A tryptophan in a loop of the Rap1a immunity protein domain-containing protein from Sphingomonas sanxanigenens marks the site considered here. Around it lie acidic residues and two helical stretches bearing hydrophobic side chains. The binder is a nanobody, and both chains are numbered sequentially, without an antibody scheme.

Target sequence: MLPLGGGVLAQPKPARSFYASTVTASFLAGSCEGTKLDPLEADFCSGYIIGVYDALSLNGLICPSAASTTMQAVAIGRKEILDHPERWDRNPSVLVRDALKRAFPCR

Starting nanobody: QVQLQESGGGLVQAGGSLRLSCAVSGILVRAAWMYWYRQAPGKQRELVAIITKLGRLYYADSAKGRFTISRDNTKNTVYLQMDNLKPEDTAVYYCNALARLREYWGQGTQVTVSS

This is the structural model for those sequences.
Amino acid sequence: MLPLGGGVLAQPKPARSFYASTVTASFLAGSCEGTKLDPLEADFCSGYIIGVYDALSLNGLICPSAASTTMQAVAIGRKEILDHPERWDRNPSVLVRDALKRAFPCR
Amino acid sequence: QVQLQESGGGLVQAGGSLRLSCAVSGILVRAAWMYWYRQAPGKQRELVAIITKLGRLYYADSAKGRFTISRDNTKNTVYLQMDNLKPEDTAVYYCNALARLREYWGQGTQVTVSS
């Protein structure tokens, strides 16, 4: 019978159940603001939102209809991040996810 | 090549005012999201104020009504006007810029508010 290590060894206990990239909500908001004037930022903003949209849709966590478009999903995510500066201390993918879940609920 | 230089810090009595400046070279402040952050010893860095590319202004609750962020595009400089200062405002204040998917930081300026 092997003894267990003495108490709590350098084993981190995460405050949250998930890990995320270092992309912040304010970084995404910055790329999403005024996107027609800067194609690099516009591409990052759209690509980020499309990535979240595809992951949710392909895992059945949102349910777009046949009439839904990728451009609509981008517009929804972009509006959410820009209209809610009180939330820019939160993870940007969570903000986009919640907006897309509201827009494309599964019934 | 991008440089942000803060100035205007110092010692001030409670109730007093200071204006911080962030002189920017290498990028245009009108093309960037510009931030003020602050960090007191032993504390996490916290957001104070934002001026966006389109001129929208955002303030942390601790700064609302007392602090004003602004910019002068001809001098390529961002300001933080701090009024009715309190000892709790004592910190190193940092200018920060987000432009073209890059983040830039100044070295900070010390603000000390005595009671």

All structures and outcomes here are computed, and none has been confirmed by experiment. Each candidate is made from the running best and compared with it.

## Candidate 1: position 58

With serine in place of Tyr58 in the binder's CDR2, affinity probably sinks below that of the starting design. The tyrosine rests against target Pro85 and Trp88, a surface that small serine presumably cannot cover. The variant finds no reliable binding mode.

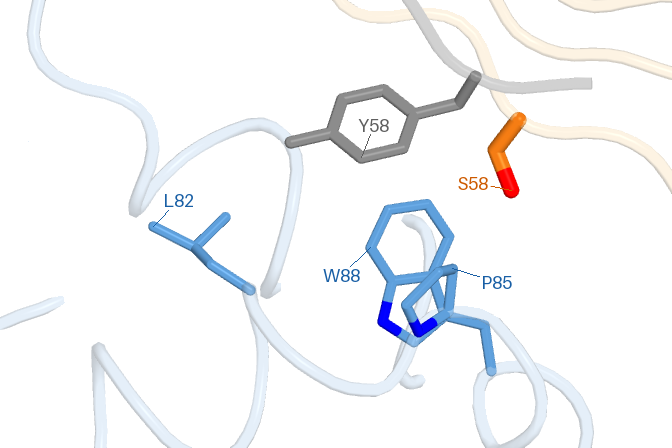
Serine in place of Tyr58 near target Pro85 and Trp88, with the old side chain gray, the new one orange and target residues blue. These views use one predicted model apiece and draw its polar contacts as dashes; the text counts only contacts that most of the models share.

## Candidate 2: position 53

Arginine in place of CDR2's Lys53 gives predicted binding inferior to the running best. Lysine forms a salt bridge with target Glu41 and hydrogen bonds to target Glu33 and the Gly30 backbone. Arginine keeps the charge, but its placement is too uncertain to explain the loss.

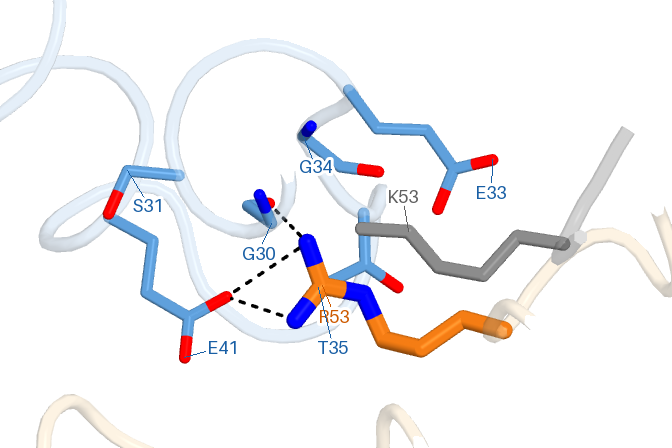
Arginine in place of Lys53, near target Gly30, Glu33 and Glu41.

## Candidate 3: positions 52, 53 and 54

CDR2 receives serine in place of Thr52, arginine in place of Lys53 and glutamate in place of Leu54. Predicted affinity improves, and all three join the running best.

Ser52 keeps the hydrogen bond to target Glu33 and adds contact with target Trp88. Arg53 pairs with both Glu33 and Glu41. Glu54 lies against Glu33 as leucine did, adding a backbone hydrogen bond despite the like charges. Elsewhere, binder Tyr35 gains a hydrogen bond to target Ser26, and binder Tyr58 leaves target Pro85. Arginine alone fared worse, so its neighbors seem to matter, but no single mutation can take the credit.

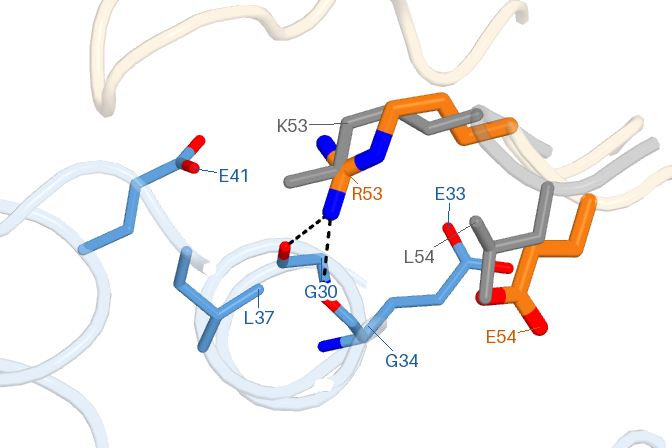
Arginine in place of Lys53 and glutamate in place of Leu54, near target Glu33 and Glu41.

## Candidate 4: position 58

With serine in place of Tyr58 in this new background, affinity probably falls far below the running best. Tyrosine now lies against target Glu86 and Asp89, hydrogen bonding to the latter. Serine likely lacks the reach, and no dependable complex emerges.

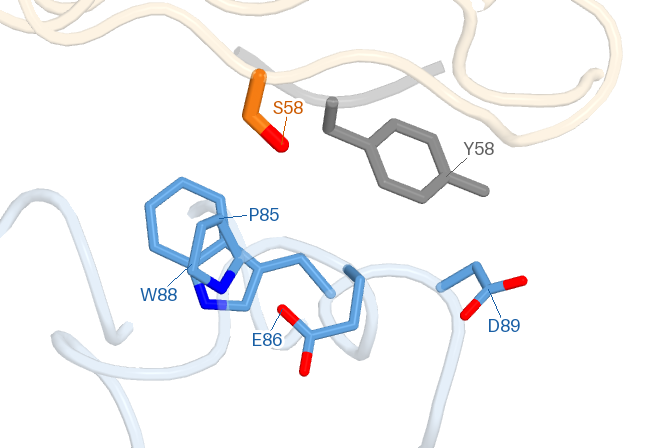
Serine in place of Tyr58, near target Glu86 and Asp89.

## Candidate 5: position 101

Isoleucine in place of Leu101 in CDR3 is predicted to bind less well. Leucine nestles among target Phe27, Leu40, Glu41 and Phe44. Isoleucine, branched closer to the backbone, misses Phe27, although binder Glu103 now touches it. Shape appears to matter alongside hydrophobicity.

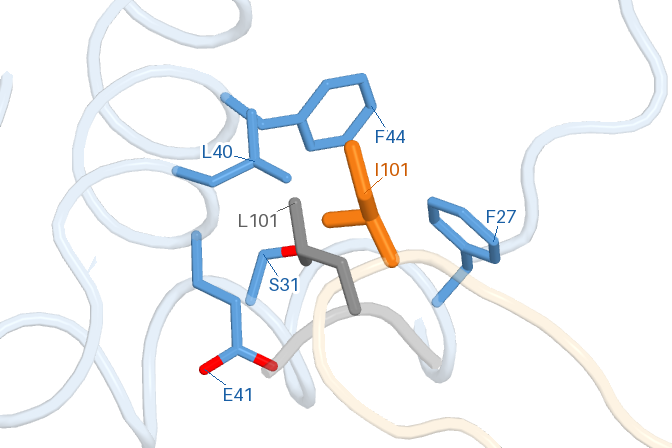
Isoleucine in place of Leu101, near target Phe27, Leu40 and Phe44.

## Candidate 6: position 35

After leucine in place of CDR1's Tyr35, expected affinity is sharply reduced. Tyrosine both touches and hydrogen bonds to target Ser26. Leucine offers neither ring nor hydroxyl, which may be why the model cannot settle on a complex.

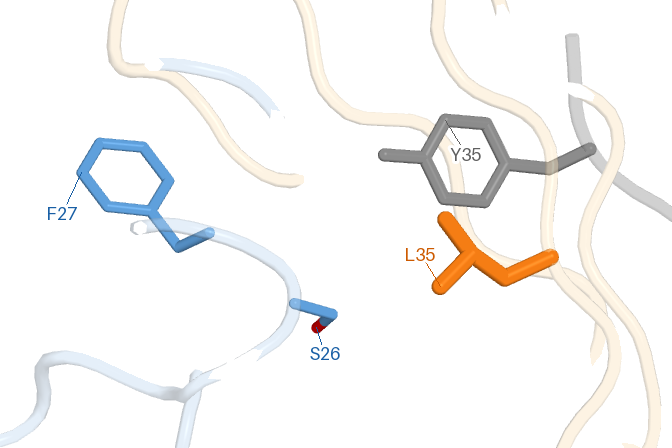
Leucine in place of Tyr35, near target Ser26 and Phe27.

## Candidate 7: position 53

With histidine in place of Arg53, affinity probably drops well below the running best. Shorter and mostly neutral, histidine seems a poor substitute for the salt bridges to target Glu33 and Glu41. The variant has no trustworthy placement.

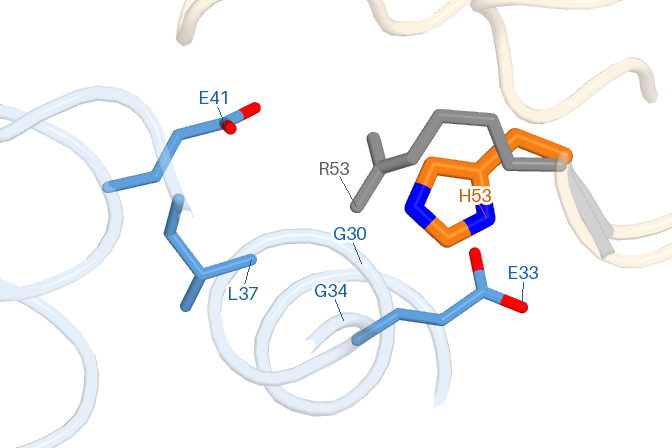
Histidine in place of Arg53, overlaid on the earlier design's pose, near target Glu33 and Glu41.

## Candidate 8: position 56

Valine in place of CDR2's Arg56 gives superior predicted binding and is carried forward. Arginine touches target Leu82 and Trp88 and hydrogen bonds to the Leu82 backbone. Valine instead sits against Pro85 and Trp88, whose rings plausibly suit a compact nonpolar group. Binder Glu54 also gains a hydrogen bond to the target's Gly34 backbone.

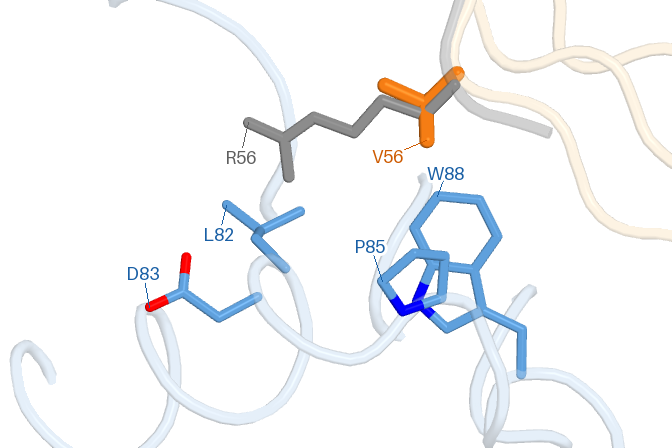
Valine in place of Arg56, near target Leu82, Pro85 and Trp88.

## Candidate 9: position 103

After histidine in place of CDR3's Glu103, predicted affinity improves, and the mutation is kept. Glutamate only grazes target Phe27, whereas histidine packs against it. A ring is likely a better partner for phenylalanine than a carboxylate is.

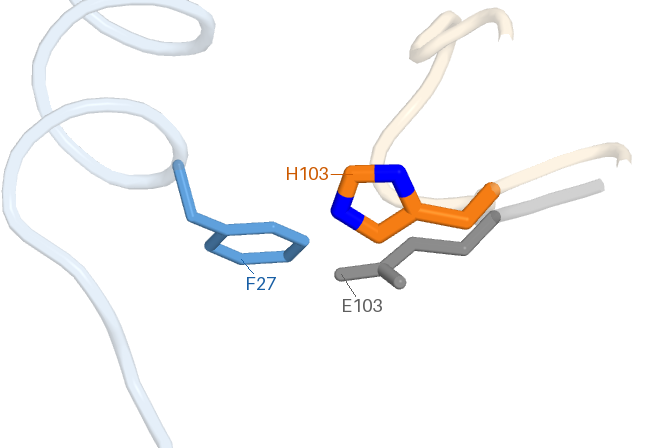
Histidine in place of Glu103, beside target Phe27.

## Candidate 10: position 58

With histidine in place of Tyr58, affinity probably stays about level, and tyrosine remains. Histidine still covers target Glu86 and Asp89, adds Trp88, and trades the Asp89 hydrogen bond for one to the Pro85 backbone. Another polar ring can apparently serve here.

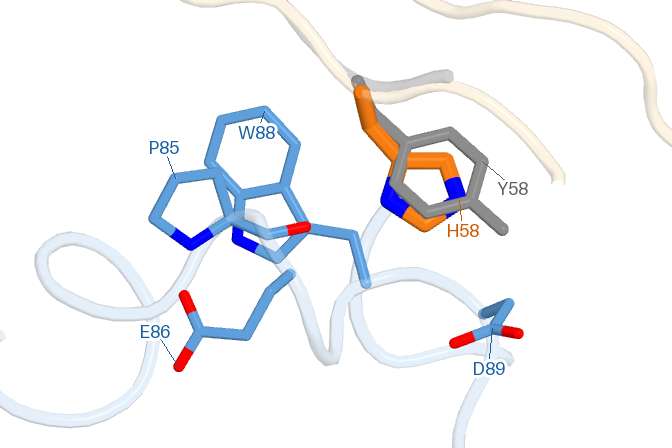
Histidine in place of Tyr58, near target Pro85, Glu86, Trp88 and Asp89.

## Candidate 11: positions 50, 56 and 57

CDR2 receives tyrosine in place of Ile50, methionine in place of Val56 and glutamine in place of Leu57. Predicted binding is far inferior. Ile50 and Val56 both meet target Trp88, while Leu57 merely brushes target Pro85. Larger side chains may crowd the tryptophan, but the variant's placement is unresolved and the mutations cannot be separated.

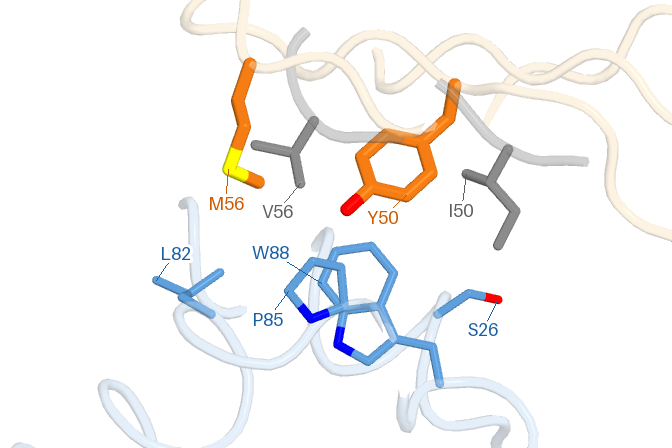
Tyrosine in place of Ile50 and methionine in place of Val56, near target Pro85 and Trp88.

## Candidate 12: positions 35, 54 and 100

After valine in place of Tyr35, methionine in place of Glu54 and lysine in place of CDR3's Arg100, expected affinity is reduced. Valine loses target Ser26, and lysine loses arginine's packing and salt bridge with target Asp38. Methionine keeps its contacts with target Glu33 and removes the like charge, but any benefit seems outweighed.

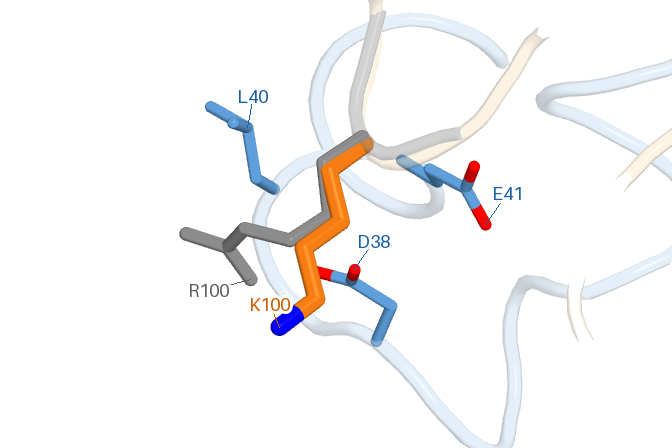
Lysine in place of Arg100, near target Asp38 and Glu41.

## Candidate 13: positions 35, 50 and 100

With histidine in place of Tyr35, valine in place of Ile50 and lysine in place of Arg100, affinity probably sinks below the running best. The hydrogen bond to target Ser26, contact with Trp88 and salt bridge to Asp38 all survive. Packing against Ser26 and Asp38 does not, suggesting that polar bonds alone are insufficient.

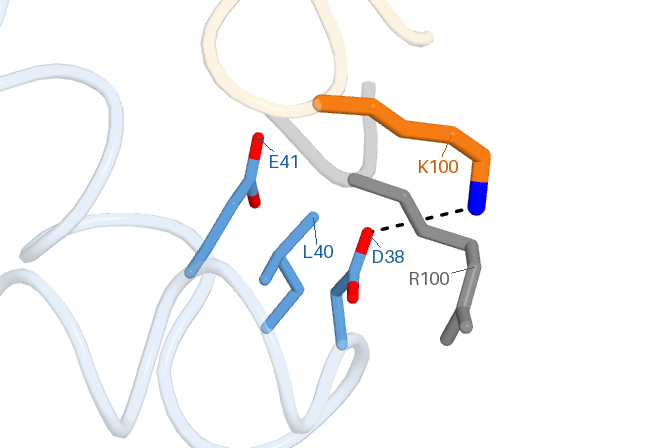
Lysine in place of Arg100, beside target Asp38, Leu40 and Glu41.

## Candidate 14: position 33

Isoleucine in place of the binder's Trp33, in CDR1, is predicted to bind far less well. The broad indole spans target Ser26, Ala29, Gly30, Glu33 and Trp88 and hydrogen bonds to Glu33. Isoleucine reaches only Gly30, probably leaving the center of the site underfilled.

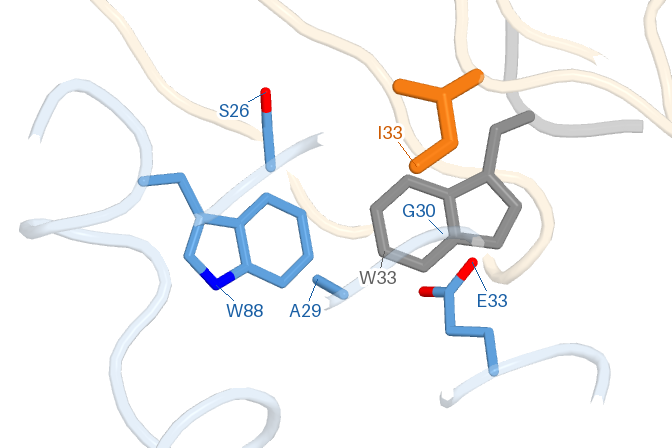
Isoleucine in place of binder Trp33, near target Gly30, Glu33 and Trp88.

## Candidate 15: position 58

After serine in place of Tyr58, now alongside Val56 and His103, predicted affinity is greatly reduced. Serine touches target Pro85 and Trp88 and hydrogen bonds to the Pro85 backbone, but abandons Glu86 and Asp89. Histidine kept both, which may explain why it was tolerated.

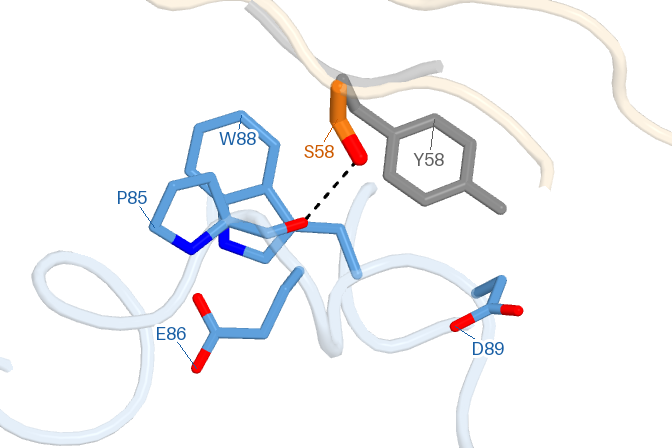
Serine in place of Tyr58, near target Pro85, Glu86, Trp88 and Asp89.

## Candidate 16: position 57

With threonine in place of Leu57, affinity probably stays near the running best, and leucine remains. Either side chain only skims target Pro85, so this position seems to contribute little.

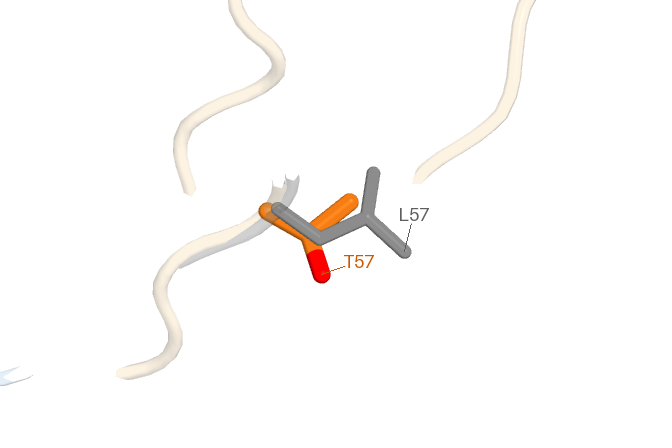
Threonine in place of Leu57, with no target residue close enough to draw.

## Candidate 17: position 101

Histidine in place of Leu101 gives markedly inferior predicted binding. No convincing complex forms, perhaps because a flat, polar ring fits poorly where leucine meets target Phe27, Leu40 and Phe44.

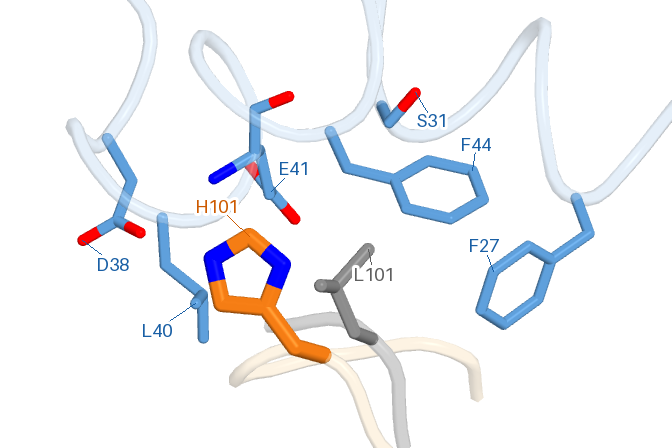
Histidine in place of Leu101, overlaid on the earlier design's pose, near target Phe27, Leu40 and Phe44.

## Candidate 18: position 101

After valine in place of Leu101, expected affinity is much reduced. Valine keeps target Leu40 and makes a backbone hydrogen bond to Glu41, but loses both Phe27 and Phe44. Binder Tyr35 also loses its bond to target Ser26. Valine appears too short for this patch.

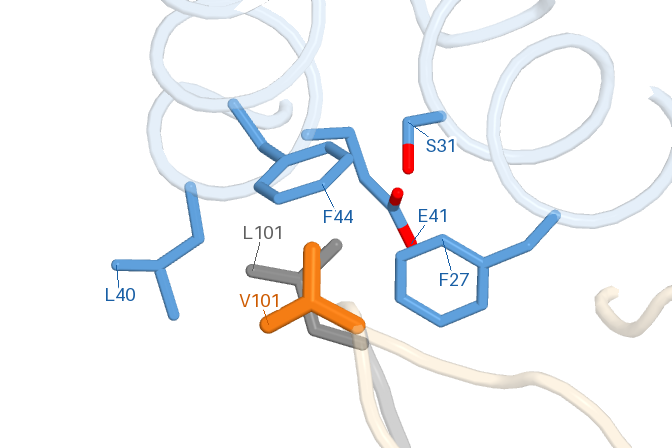
Valine in place of Leu101, near target Phe27, Leu40 and Phe44.

## Candidate 19: positions 54, 56 and 103

With lysine in place of Glu54, methionine in place of Val56 and glutamine in place of His103, affinity probably slips below the running best. Each keeps its target partners, and lysine removes the like charge beside target Glu33. Binder Arg53 loses a hydrogen bond to the Glu33 backbone, but the contacts otherwise do little to explain the decline.

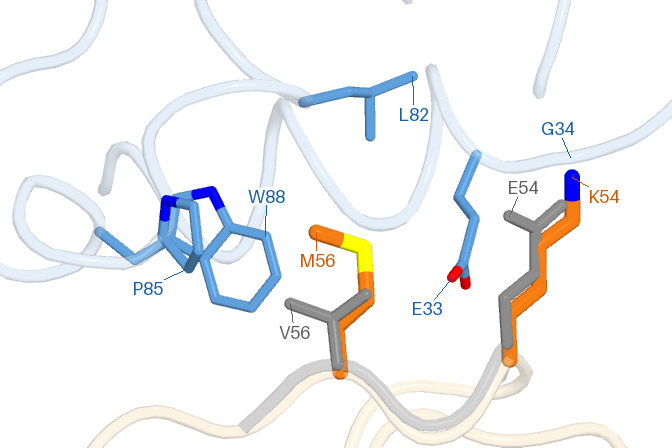
Lysine in place of Glu54 and methionine in place of Val56, near target Glu33, Pro85 and Trp88.

## What the target asks of a binder

The best design overall is candidate 9, carrying Ser52, Arg53, Glu54, Val56 and His103. Its interface is confidently modelled, and its predicted binding is far better than the starting nanobody's.

Final nanobody: QVQLQESGGGLVQAGGSLRLSCAVSGILVRAAWMYWYRQAPGKQRELVAIISREGVLYYADSAKGRFTISRDNTKNTVYLQMDNLKPEDTAVYYCNALARLRHYWGQGTQVTVSS

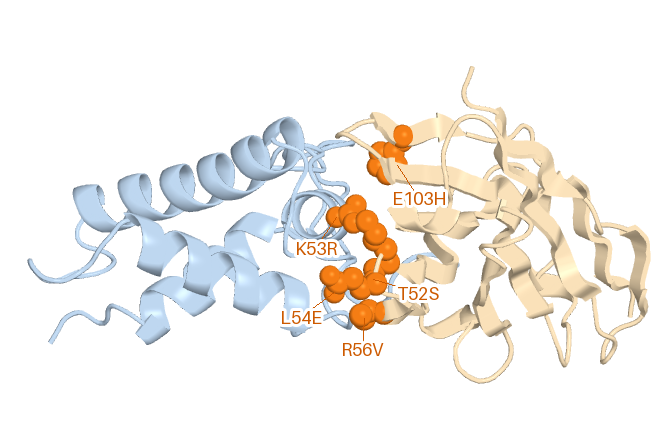
The final complex, with the target pale blue, the binder pale orange and side chains that differ from the start as orange spheres.

The predictions favor a broad tryptophan at binder position 33, bridging the target's helix and Trp88, with Tyr35 beside target Ser26. Around Trp88 they favor compact nonpolar residues at 50 and 56, and a polar ring at 58 that reaches target Glu86 and Asp89.

On the target's hydrophobic patch, they favor leucine at 101, supported by Leu98 and His103 against target Phe27. Among the acidic residues, they favor Arg100 opposite target Asp38 and Arg53 opposite target Glu33, the latter only in company with Ser52 and Glu54.

They argue against shrinking positions 33, 35 or 58, putting histidine at 53, or giving 101 a polar or beta-branched side chain. Position 57, at the rim, appears more forgiving.